Client: The target is a DUF1801 domain-containing protein from Bacteroidota.

Target sequence: MRTSVTSIDQYIAACERGIQPKLRELREIIKKAAPKSTETISYGMPAFREGKVLVYFAACKNHIGLYPTGTGVAAFANELEGFTFTKGSIHLPLDQPLPKKLITQIVKYRAAWEREQQALKTAKKAALKISSKKKLTTKK

Starting binder: MERFERRRADRRDRRRREIEQLAQDLFEDDDFDPDQFMRFSGNGDNDDERYFARVMRRMARRRRRARR

Backbone model:
């Protein structure tokens, strides 16, 4: 029937009915953790963005996949003991409660990390502008 | 002129590498279904979404051959 989605509501509605409540719960946890983020569909997946994507998630065959990028997984490797995870993915089992506290921590970390990266980029750009002016005035 | 063209190419290359890394992360998840996923991605007809779809199809083909 429908082959594309443009909102997280549409994505969830297209999933199997049994998984929908847990997907809605996950969406709300992420929204609360990153209240300045924007919801979108990116590469066919629910995504939360603050300039850059903080996290994606998707319904998989036997779990919900959480994809907070490599930095989001690596920072929490110790706390992820007991979960199945890879370098860029975390498996959220369907037969277990969502780890609300851990998901919140991961999302907040991602948001803070991206804000720091943006601040560093802005400072580097300003420093290059100053350096260019210095080179022009010292050419003599 | 050359600086603008180089910057544009560098940004595209970075986005493509990020797309490839995302696809890699998804395919390391054996329960991820790339065929179902492709059906949900019809909204983005921009270059990045098309590139993602190509990468996903290529990786899905490779996974099917490896499982034979």
């Amino acid at each position: 029937m429908r082959t594309s989605v443009t909102s997280i509501d549409q994505y969830i509605a297209a999933c199997e009915r049994g998984i929908q409540p847990k997907l809605r719960e996950l969406r709300e946890i992420i929204k609360k953790a990153a209240p300045k983020s924007t919801e979108t569909i990116s590469y066919g997946m629910p995504a939360f963005r603050e300039g850059k994507v903080l996290v994606y998630f998707a319904a998989c065959k036997n779990h919900i996949g959480l994809y907070p990028t490599g930095t989001g997984v690596a920072a929490f490797a110790n706390e992820l003991e007991g979960f199945t995870f890879t370098k860029g993915s975390i498996h959220l089992p369907l037969d277990q409660p969502l780890p609300k506290k851990l998901i919140t921590q991961i999302v907040k970390y991602r948001a803070a990390w991206e804000r720091e990266q943006q601040a560093l980029k802005t400072a580097k750009k300003a420093a290059l502008k100053i350096s260019s002016k210095k080179k022009l005035t010292t050419k003599k | 002129m050359e600086r603008f063209e180089r910057r544009r190419a560098d940004r595209r290359d970075r986005r493509r590498r990020e797309i490839e890394q995302l696809a890699q992360d998804l395919f390391e998840d054996d329960d991820f279904d790339p065929d179902q996923f492709m059906r949900f991605s019809g909204n983005g007809d921009n270059d990045d979404e098309r590139y993602f779809a190509r990468v996903m199809r290529r990786m899905a083909r490779r996974r099917r051959r490896a499982r034979r």

Every structure and outcome here is a prediction, with no binding measurements behind it.

The first round is R11E, at a binder arginine in helix 1 with no lasting target contact. How does it fare?

Consultant: It scores level with the parent sequence and is not kept. Glu11 also stays clear of the target, which probably explains why reversing the charge matters little.

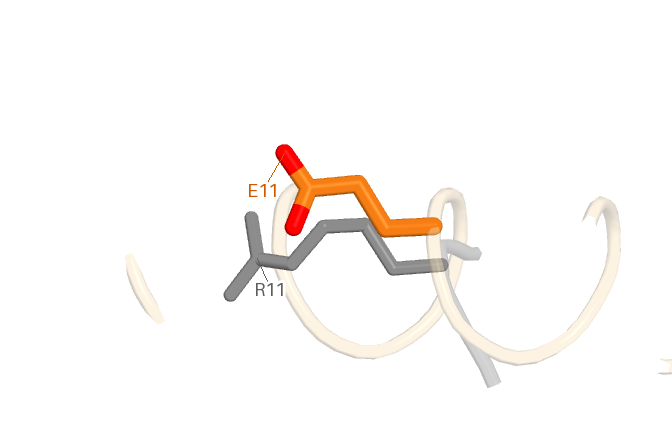
R11E, with no target residue near enough to draw; close-ups show old side chains in gray, new ones in orange and target residues in blue. Each close-up shows one of several predicted models, with close polar atoms joined by dashes; the description keeps to bonds found in a majority of the models.

Client: What about F40R? In binder helix 2, Phe40 lies against the target's Val5, Tyr11, Ala14 and Gly44, with a backbone hydrogen bond to Val5.

Consultant: The two score about the same, so Phe40 stays. Arg40 retains only target Tyr11, and the contacts don't explain why the losses cost so little.

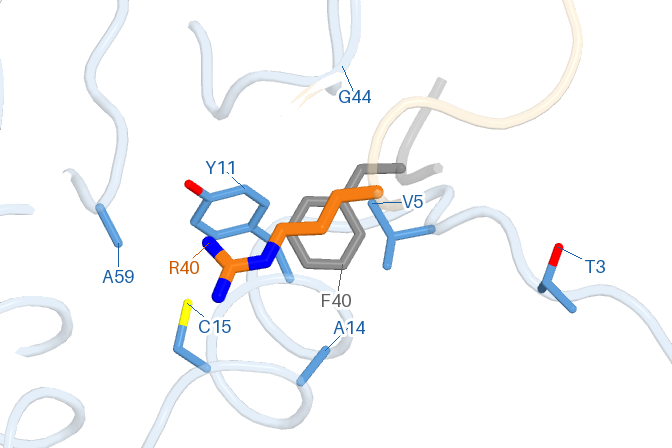
F40R with target Val5, Tyr11, Ala14 and Gly44.

Client: And L26Y, where the helix 1 leucine rests against target Met45 and Tyr67?

Consultant: That scores below the parent sequence, and the binder cannot be placed reliably. Tyrosine may be too bulky or polar for this spot.

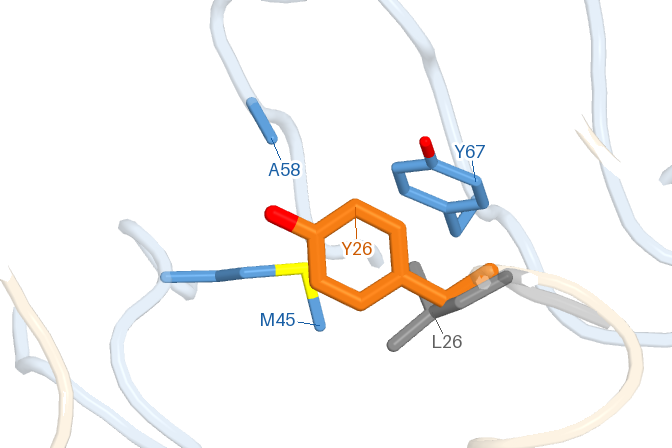
L26Y with target Met45, Ala58 and Tyr67.

Client: Next come E18F and F37V. Binder Glu18, in helix 1, forms a salt bridge with target Lys52, while Phe37, in helix 2, meets target Tyr43 and Gly44.

Consultant: The pair scores above the parent sequence and replaces it. Phe18 lies against target Tyr56 and Thr69, and Val37 only grazes the old partners. Binder Phe32 reaches target Ala58, and binder Gln36 hydrogen-bonds to target Tyr11. A smaller residue 37 may let its neighbours settle closer, but this round cannot separate the changes.

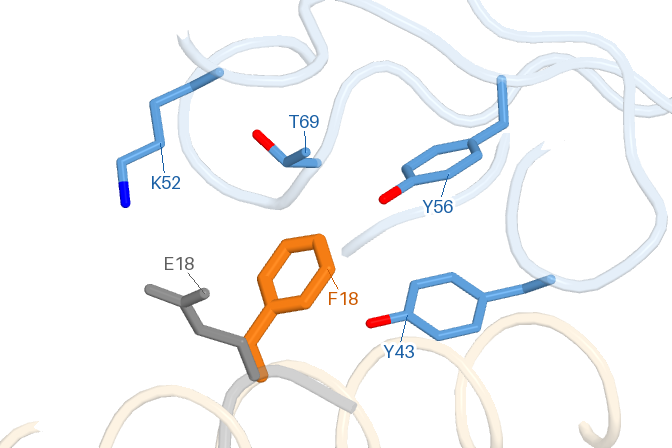
E18F with target Tyr43, Lys52, Tyr56 and Thr69.

Client: What of M1P with F18E? The binder's terminal Met1 has no stable partner, and Phe18 touches target Tyr56 and Thr69.

Consultant: They score on a par with the parent sequence, which stands. Pro1 is unengaged, and Glu18 recovers its bridge to target Lys52. Since Phe18 seems dispensable, F37V probably supplied the earlier gain.

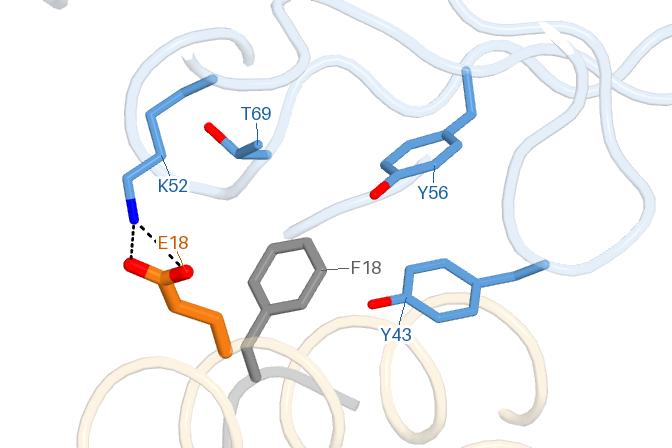
F18E with target Tyr43, Lys52, Tyr56 and Thr69.

Client: How does F40R do now, with Phe40 against target Val5, Tyr11, Ala14 and Gly44?

Consultant: Here it scores below the parent sequence. Arg40 merely brushes target Arg2, Ser4 and Gly44, and binder Asp29 loses a hydrogen bond to target His91. A charged side chain seems a poor substitute on this hydrophobic patch, though the cost depends on the surrounding sequence.

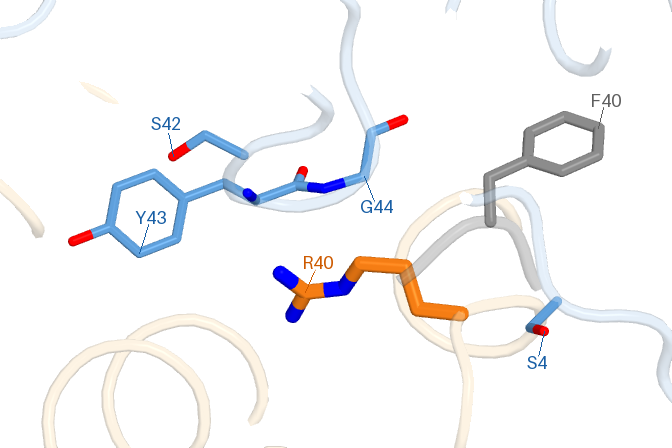
F40R, with the old binder laid onto the new pose, beside target Ser4, Ser42, Tyr43 and Gly44.

Client: And N43G with R65A? Neither the binder's loop Asn43 nor its helix 3 Arg65 holds a target contact.

Consultant: The score is essentially unchanged, and neither is kept. Gly43 skims target Ser4, Val5 and Thr6, while Ala65 stays away. Both positions appear peripheral.

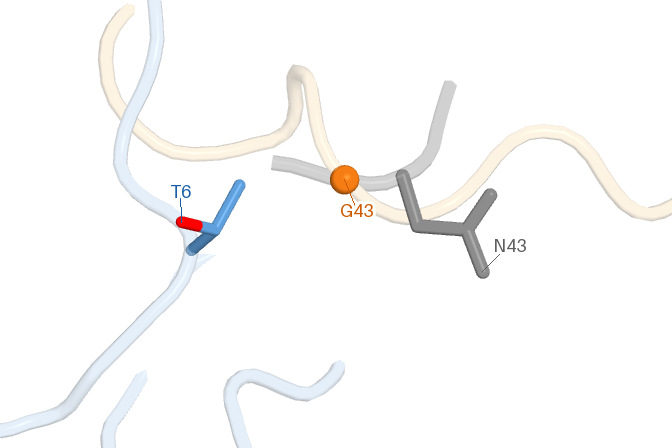
N43G with target Thr6.

Client: What does S41M do? This helix 2 serine lightly touches target Arg2, Val5 and Gly44.

Consultant: It scores above the parent sequence and is carried forward. Met41 reaches target Tyr43, binder Phe40 regains its backbone bond to target Val5, and binder Asp29 hydrogen-bonds to target Tyr67. Although binder Asp31 loses hydrogen bonds, covering the tyrosine with a flexible, nonpolar side chain likely outweighs that.

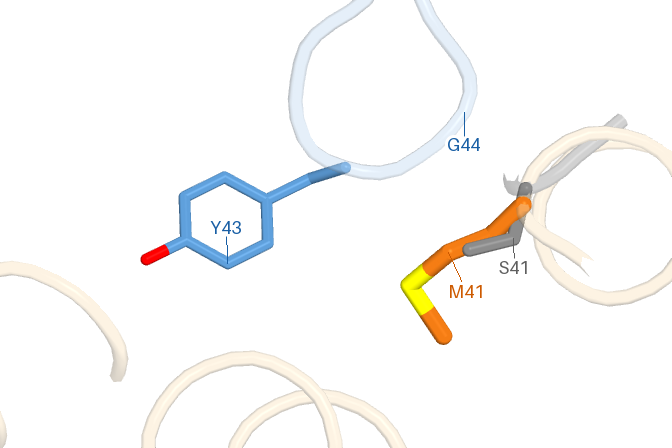
S41M with target Tyr43 and Gly44.

Client: Now L22S with F40L. Leu22, in helix 1, contacts target Tyr43, Met45 and Tyr56, and Phe40 covers the patch around target Val5.

Consultant: This falls far below the parent sequence, with no dependable binding arrangement predicted. Both changes shrink hydrophobic side chains at the interface, so either or both could be responsible.

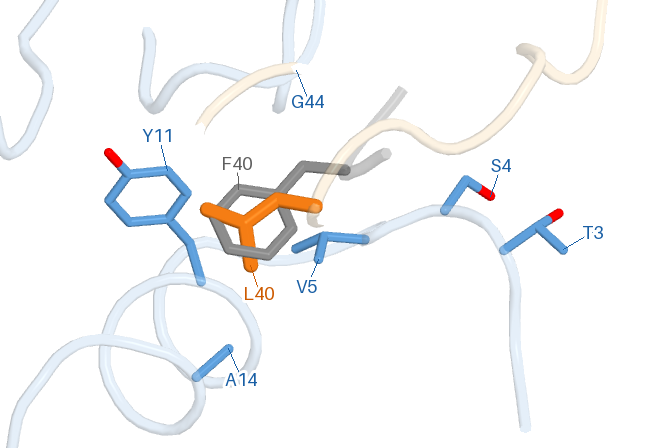
F40L with target Val5, Tyr11, Ala14 and Gly44.

Client: What about A53L, at a helix 3 alanine with no regular target partner?

Consultant: It scores level and is set aside. Leu53 finds no partner either, so the added bulk apparently buys nothing.

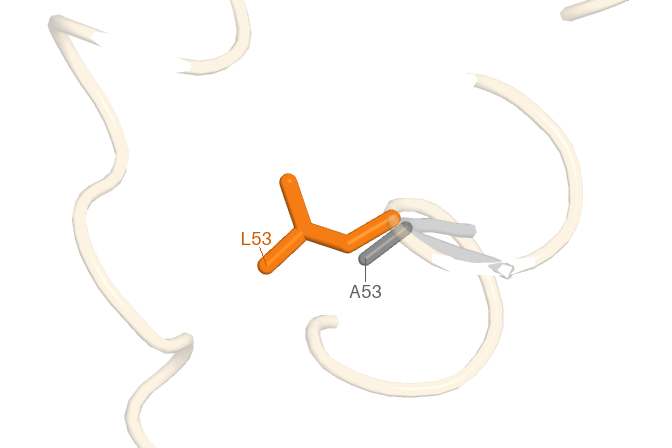
A53L, with no target residue close enough to draw.

Client: And Q36Y with G42Y? Gln36, in helix 2, grazes target Tyr11 and Ala59, and the loop's Gly42 grazes target Ser4.

Consultant: Together they score far below the parent sequence. Tyr36 meets target Ala59, Cys60 and Lys61, Tyr42 still just skims Ser4, and binder Glu28 loses its hydrogen bond to target Thr86. The ring at 36 may crowd the interface, or the loop may need glycine's flexibility.

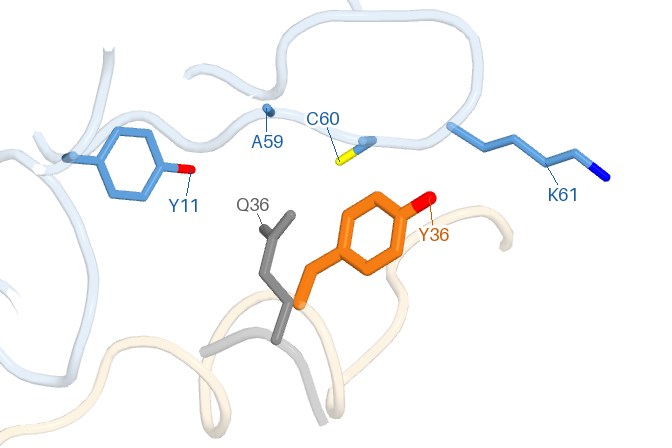
Q36Y with target Tyr11, Ala59, Cys60 and Lys61.

Client: How about F18E alone, with Phe18 now resting against only target Tyr56?

Consultant: It scores above the parent sequence and takes its place. Glu18 restores the salt bridge to target Lys52, and binder Asp29 fits more closely against target Tyr67. Phe18 lost target Thr69 when Met41 arrived, which may be why charge pairing now has an advantage it lacked earlier.

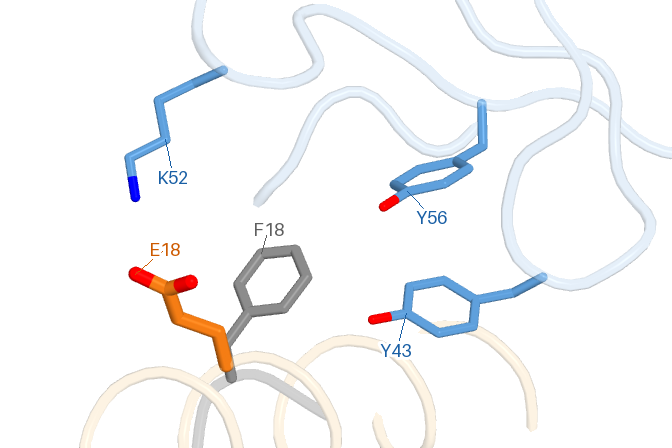
F18E with target Tyr43, Lys52 and Tyr56.

Client: What does R11E do in this background, where binder Arg11 is still unengaged?

Consultant: Again the scores are about even, and Arg11 stays. Glu11 makes no lasting contact, consistent with a position outside the interface.

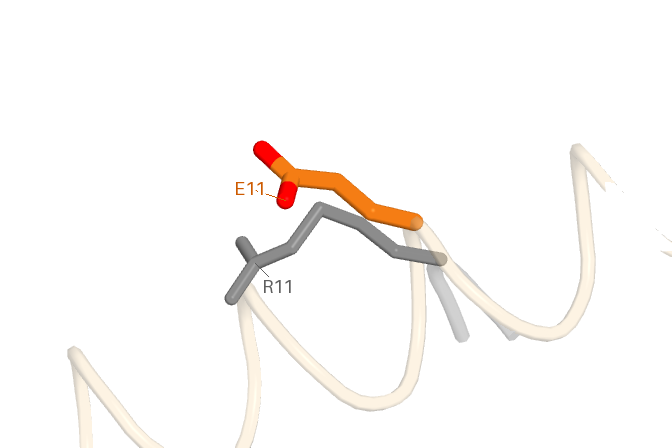
R11E, with no target residue within drawing range.

Client: Next are M1P and D25P. Met1 is free of the target, and Asp25, in helix 1, sits against target Gly88.

Consultant: The combination scores far below the parent sequence. Pro1 stays free and Pro25 touches target Gly88 and Ser89, but binder Asp29 loosens against target His63 and Tyr67. Proline within a helix is the likelier cause.

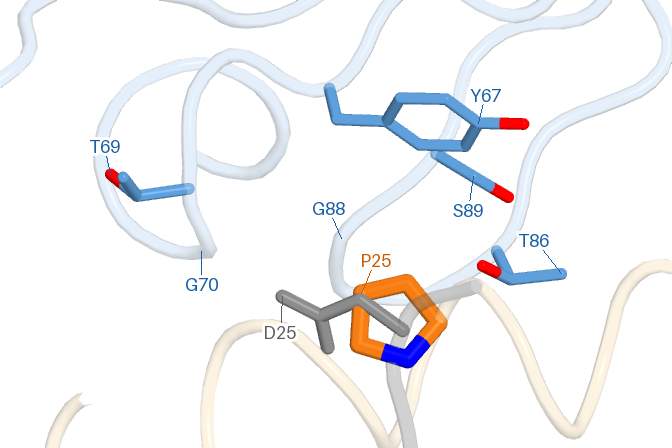
D25P with target Tyr67, Thr86, Gly88 and Ser89.

Client: And D25P alone, replacing that same aspartate beside target Gly88?

Consultant: It too scores far below, so this change is enough for the drop. Pro25 keeps Gly88, and binder Asp31 gains hydrogen bonds to target Lys61 and Asn62, yet binder Asp29 fits less closely against target Tyr67. Proline cannot donate a backbone hydrogen bond and probably distorts the helix leading to Asp29.

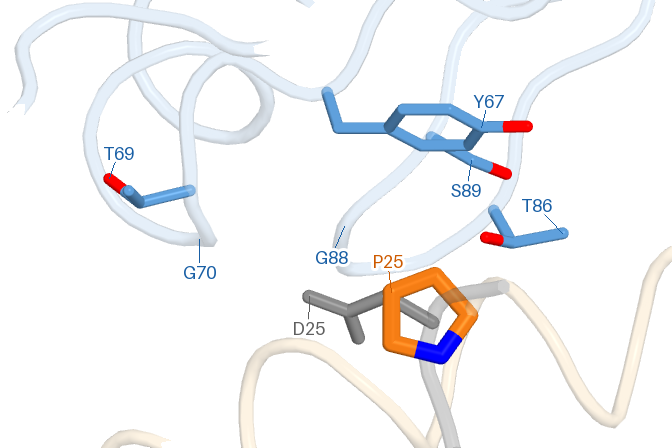
D25P alone, with target Tyr67, Thr86, Gly88 and Ser89.

Client: What about F40R here? Phe40 has its backbone bond to target Val5 and covers Val5, Tyr11, Ala14 and Gly44.

Consultant: The variant scores below the parent sequence. Arg40 preserves that bond and the Tyr11 contact, and hydrogen-bonds to the backbone of target Ala14. That apparently cannot replace the ring's broad nonpolar coverage, which seems to matter more than it did in the starting binder.

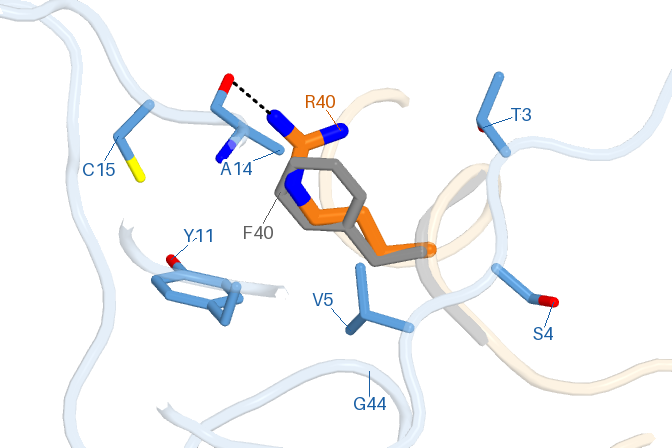
F40R with target Val5, Tyr11, Ala14 and Gly44.

Client: And L22Q with F32L? Leu22 lies against target Tyr43 and Tyr56, while the loop's Phe32 brushes target Met45, Cys60 and Tyr67.

Consultant: They score far below the parent sequence. Leu32 settles against Met45 and Cys60, and Gln22 hydrogen-bonds to Tyr43. However, binder Glu18, Ile19 and Asp25 lose target Lys52, Tyr43 and Gly88 respectively. A polar residue 22 may unseat helix 1, though neither change appears alone.

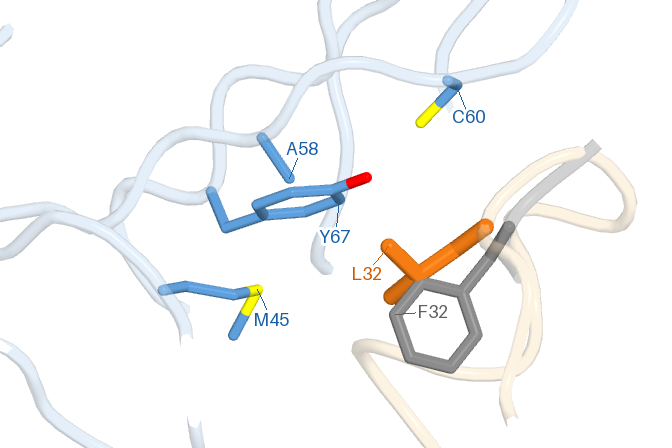
F32L with target Met45, Ala58, Cys60 and Tyr67.

Client: How does F52V fare? Binder Phe52, in helix 3, leans on target Tyr43.

Consultant: Its score is far below that of the parent sequence. Val52 still touches Tyr43, but binder Glu18 swaps target Lys52 for target Tyr43 and Arg49, and binder Val37 loses target Met45. The larger ring probably helps hold the helices in place around the tyrosine.

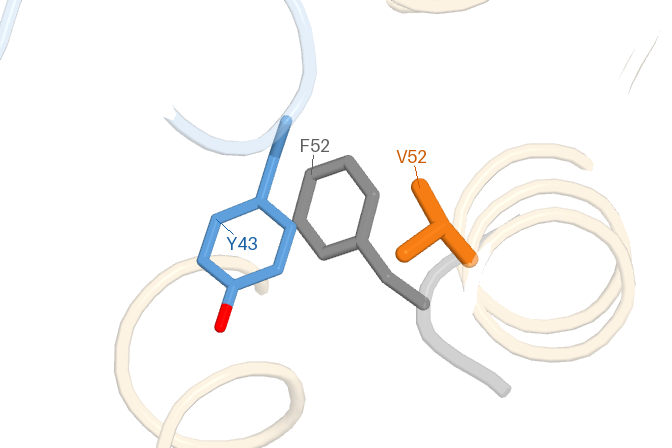
F52V with target Tyr43.

Client: And Q36I, where the glutamine lightly touches target Tyr11 and Ala59?

Consultant: That scores below the parent sequence. Ile36 contacts target Cys60, while binder Asp29 loosens against target His63 and Tyr67, and binder Asp31 leaves His63. A branched hydrophobic residue may displace the neighbouring binder loop, as tyrosine might have done.

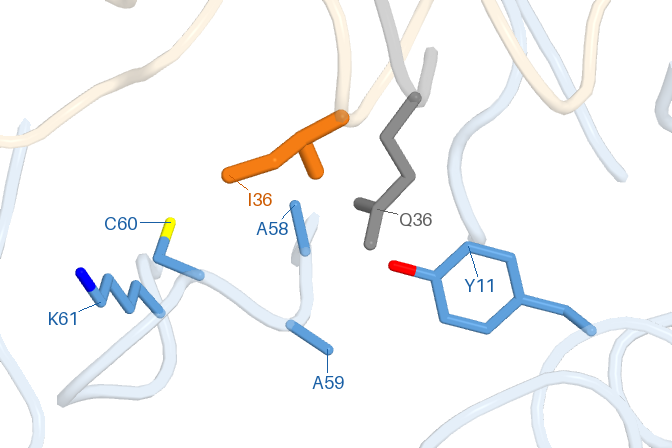
Q36I with target Tyr11, Ala59, Cys60 and Lys61.

Client: Which design is best overall?

Consultant: The one from round twelve, carrying F37V and S41M with Glu18 restored. It scores far above the starting binder, and its interface is predicted with confidence.

Final binder: MERFERRRADRRDRRRREIEQLAQDLFEDDDFDPDQVMRFMGNGDNDDERYFARVMRRMARRRRRARR

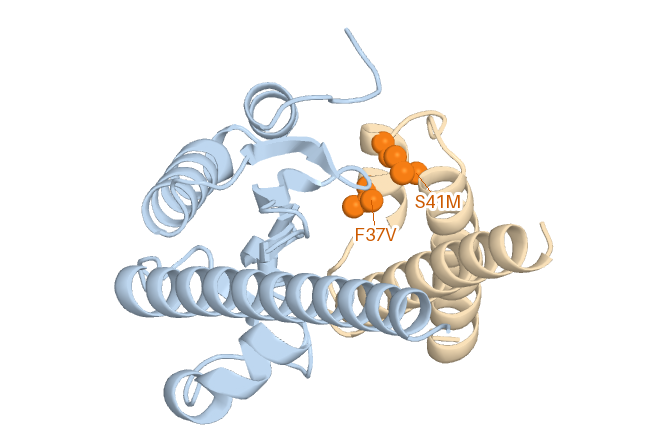
The whole final complex, with the target pale blue, the binder pale orange and side chains that differ from the start as orange spheres.

Client: What does this target want from a binder?

Consultant: The predictions favor hydrophobic cover around target Tyr43, supplied by binder Ile19, Leu22, Met41 and the large ring of Phe52. Beside target Met45, they favor the modest nonpolar side chains of binder Leu26 and Val37. The patch formed by target Val5, Tyr11, Ala14 and Gly44 suits phenylalanine at binder position 40.

Polar contacts complete the modelled interface. Binder Glu18 pairs with target Lys52, binder Glu28 hydrogen-bonds to target Thr86, and binder Asp29 hydrogen-bonds to target His63, Tyr67 and His91.

In the binder, the predictions argue against proline at 25, tyrosine at 26, isoleucine at 36, arginine at 40 and valine at 52. Polar residues at 22 and tyrosines at 36 and 42 also look risky, though that evidence comes only from paired changes.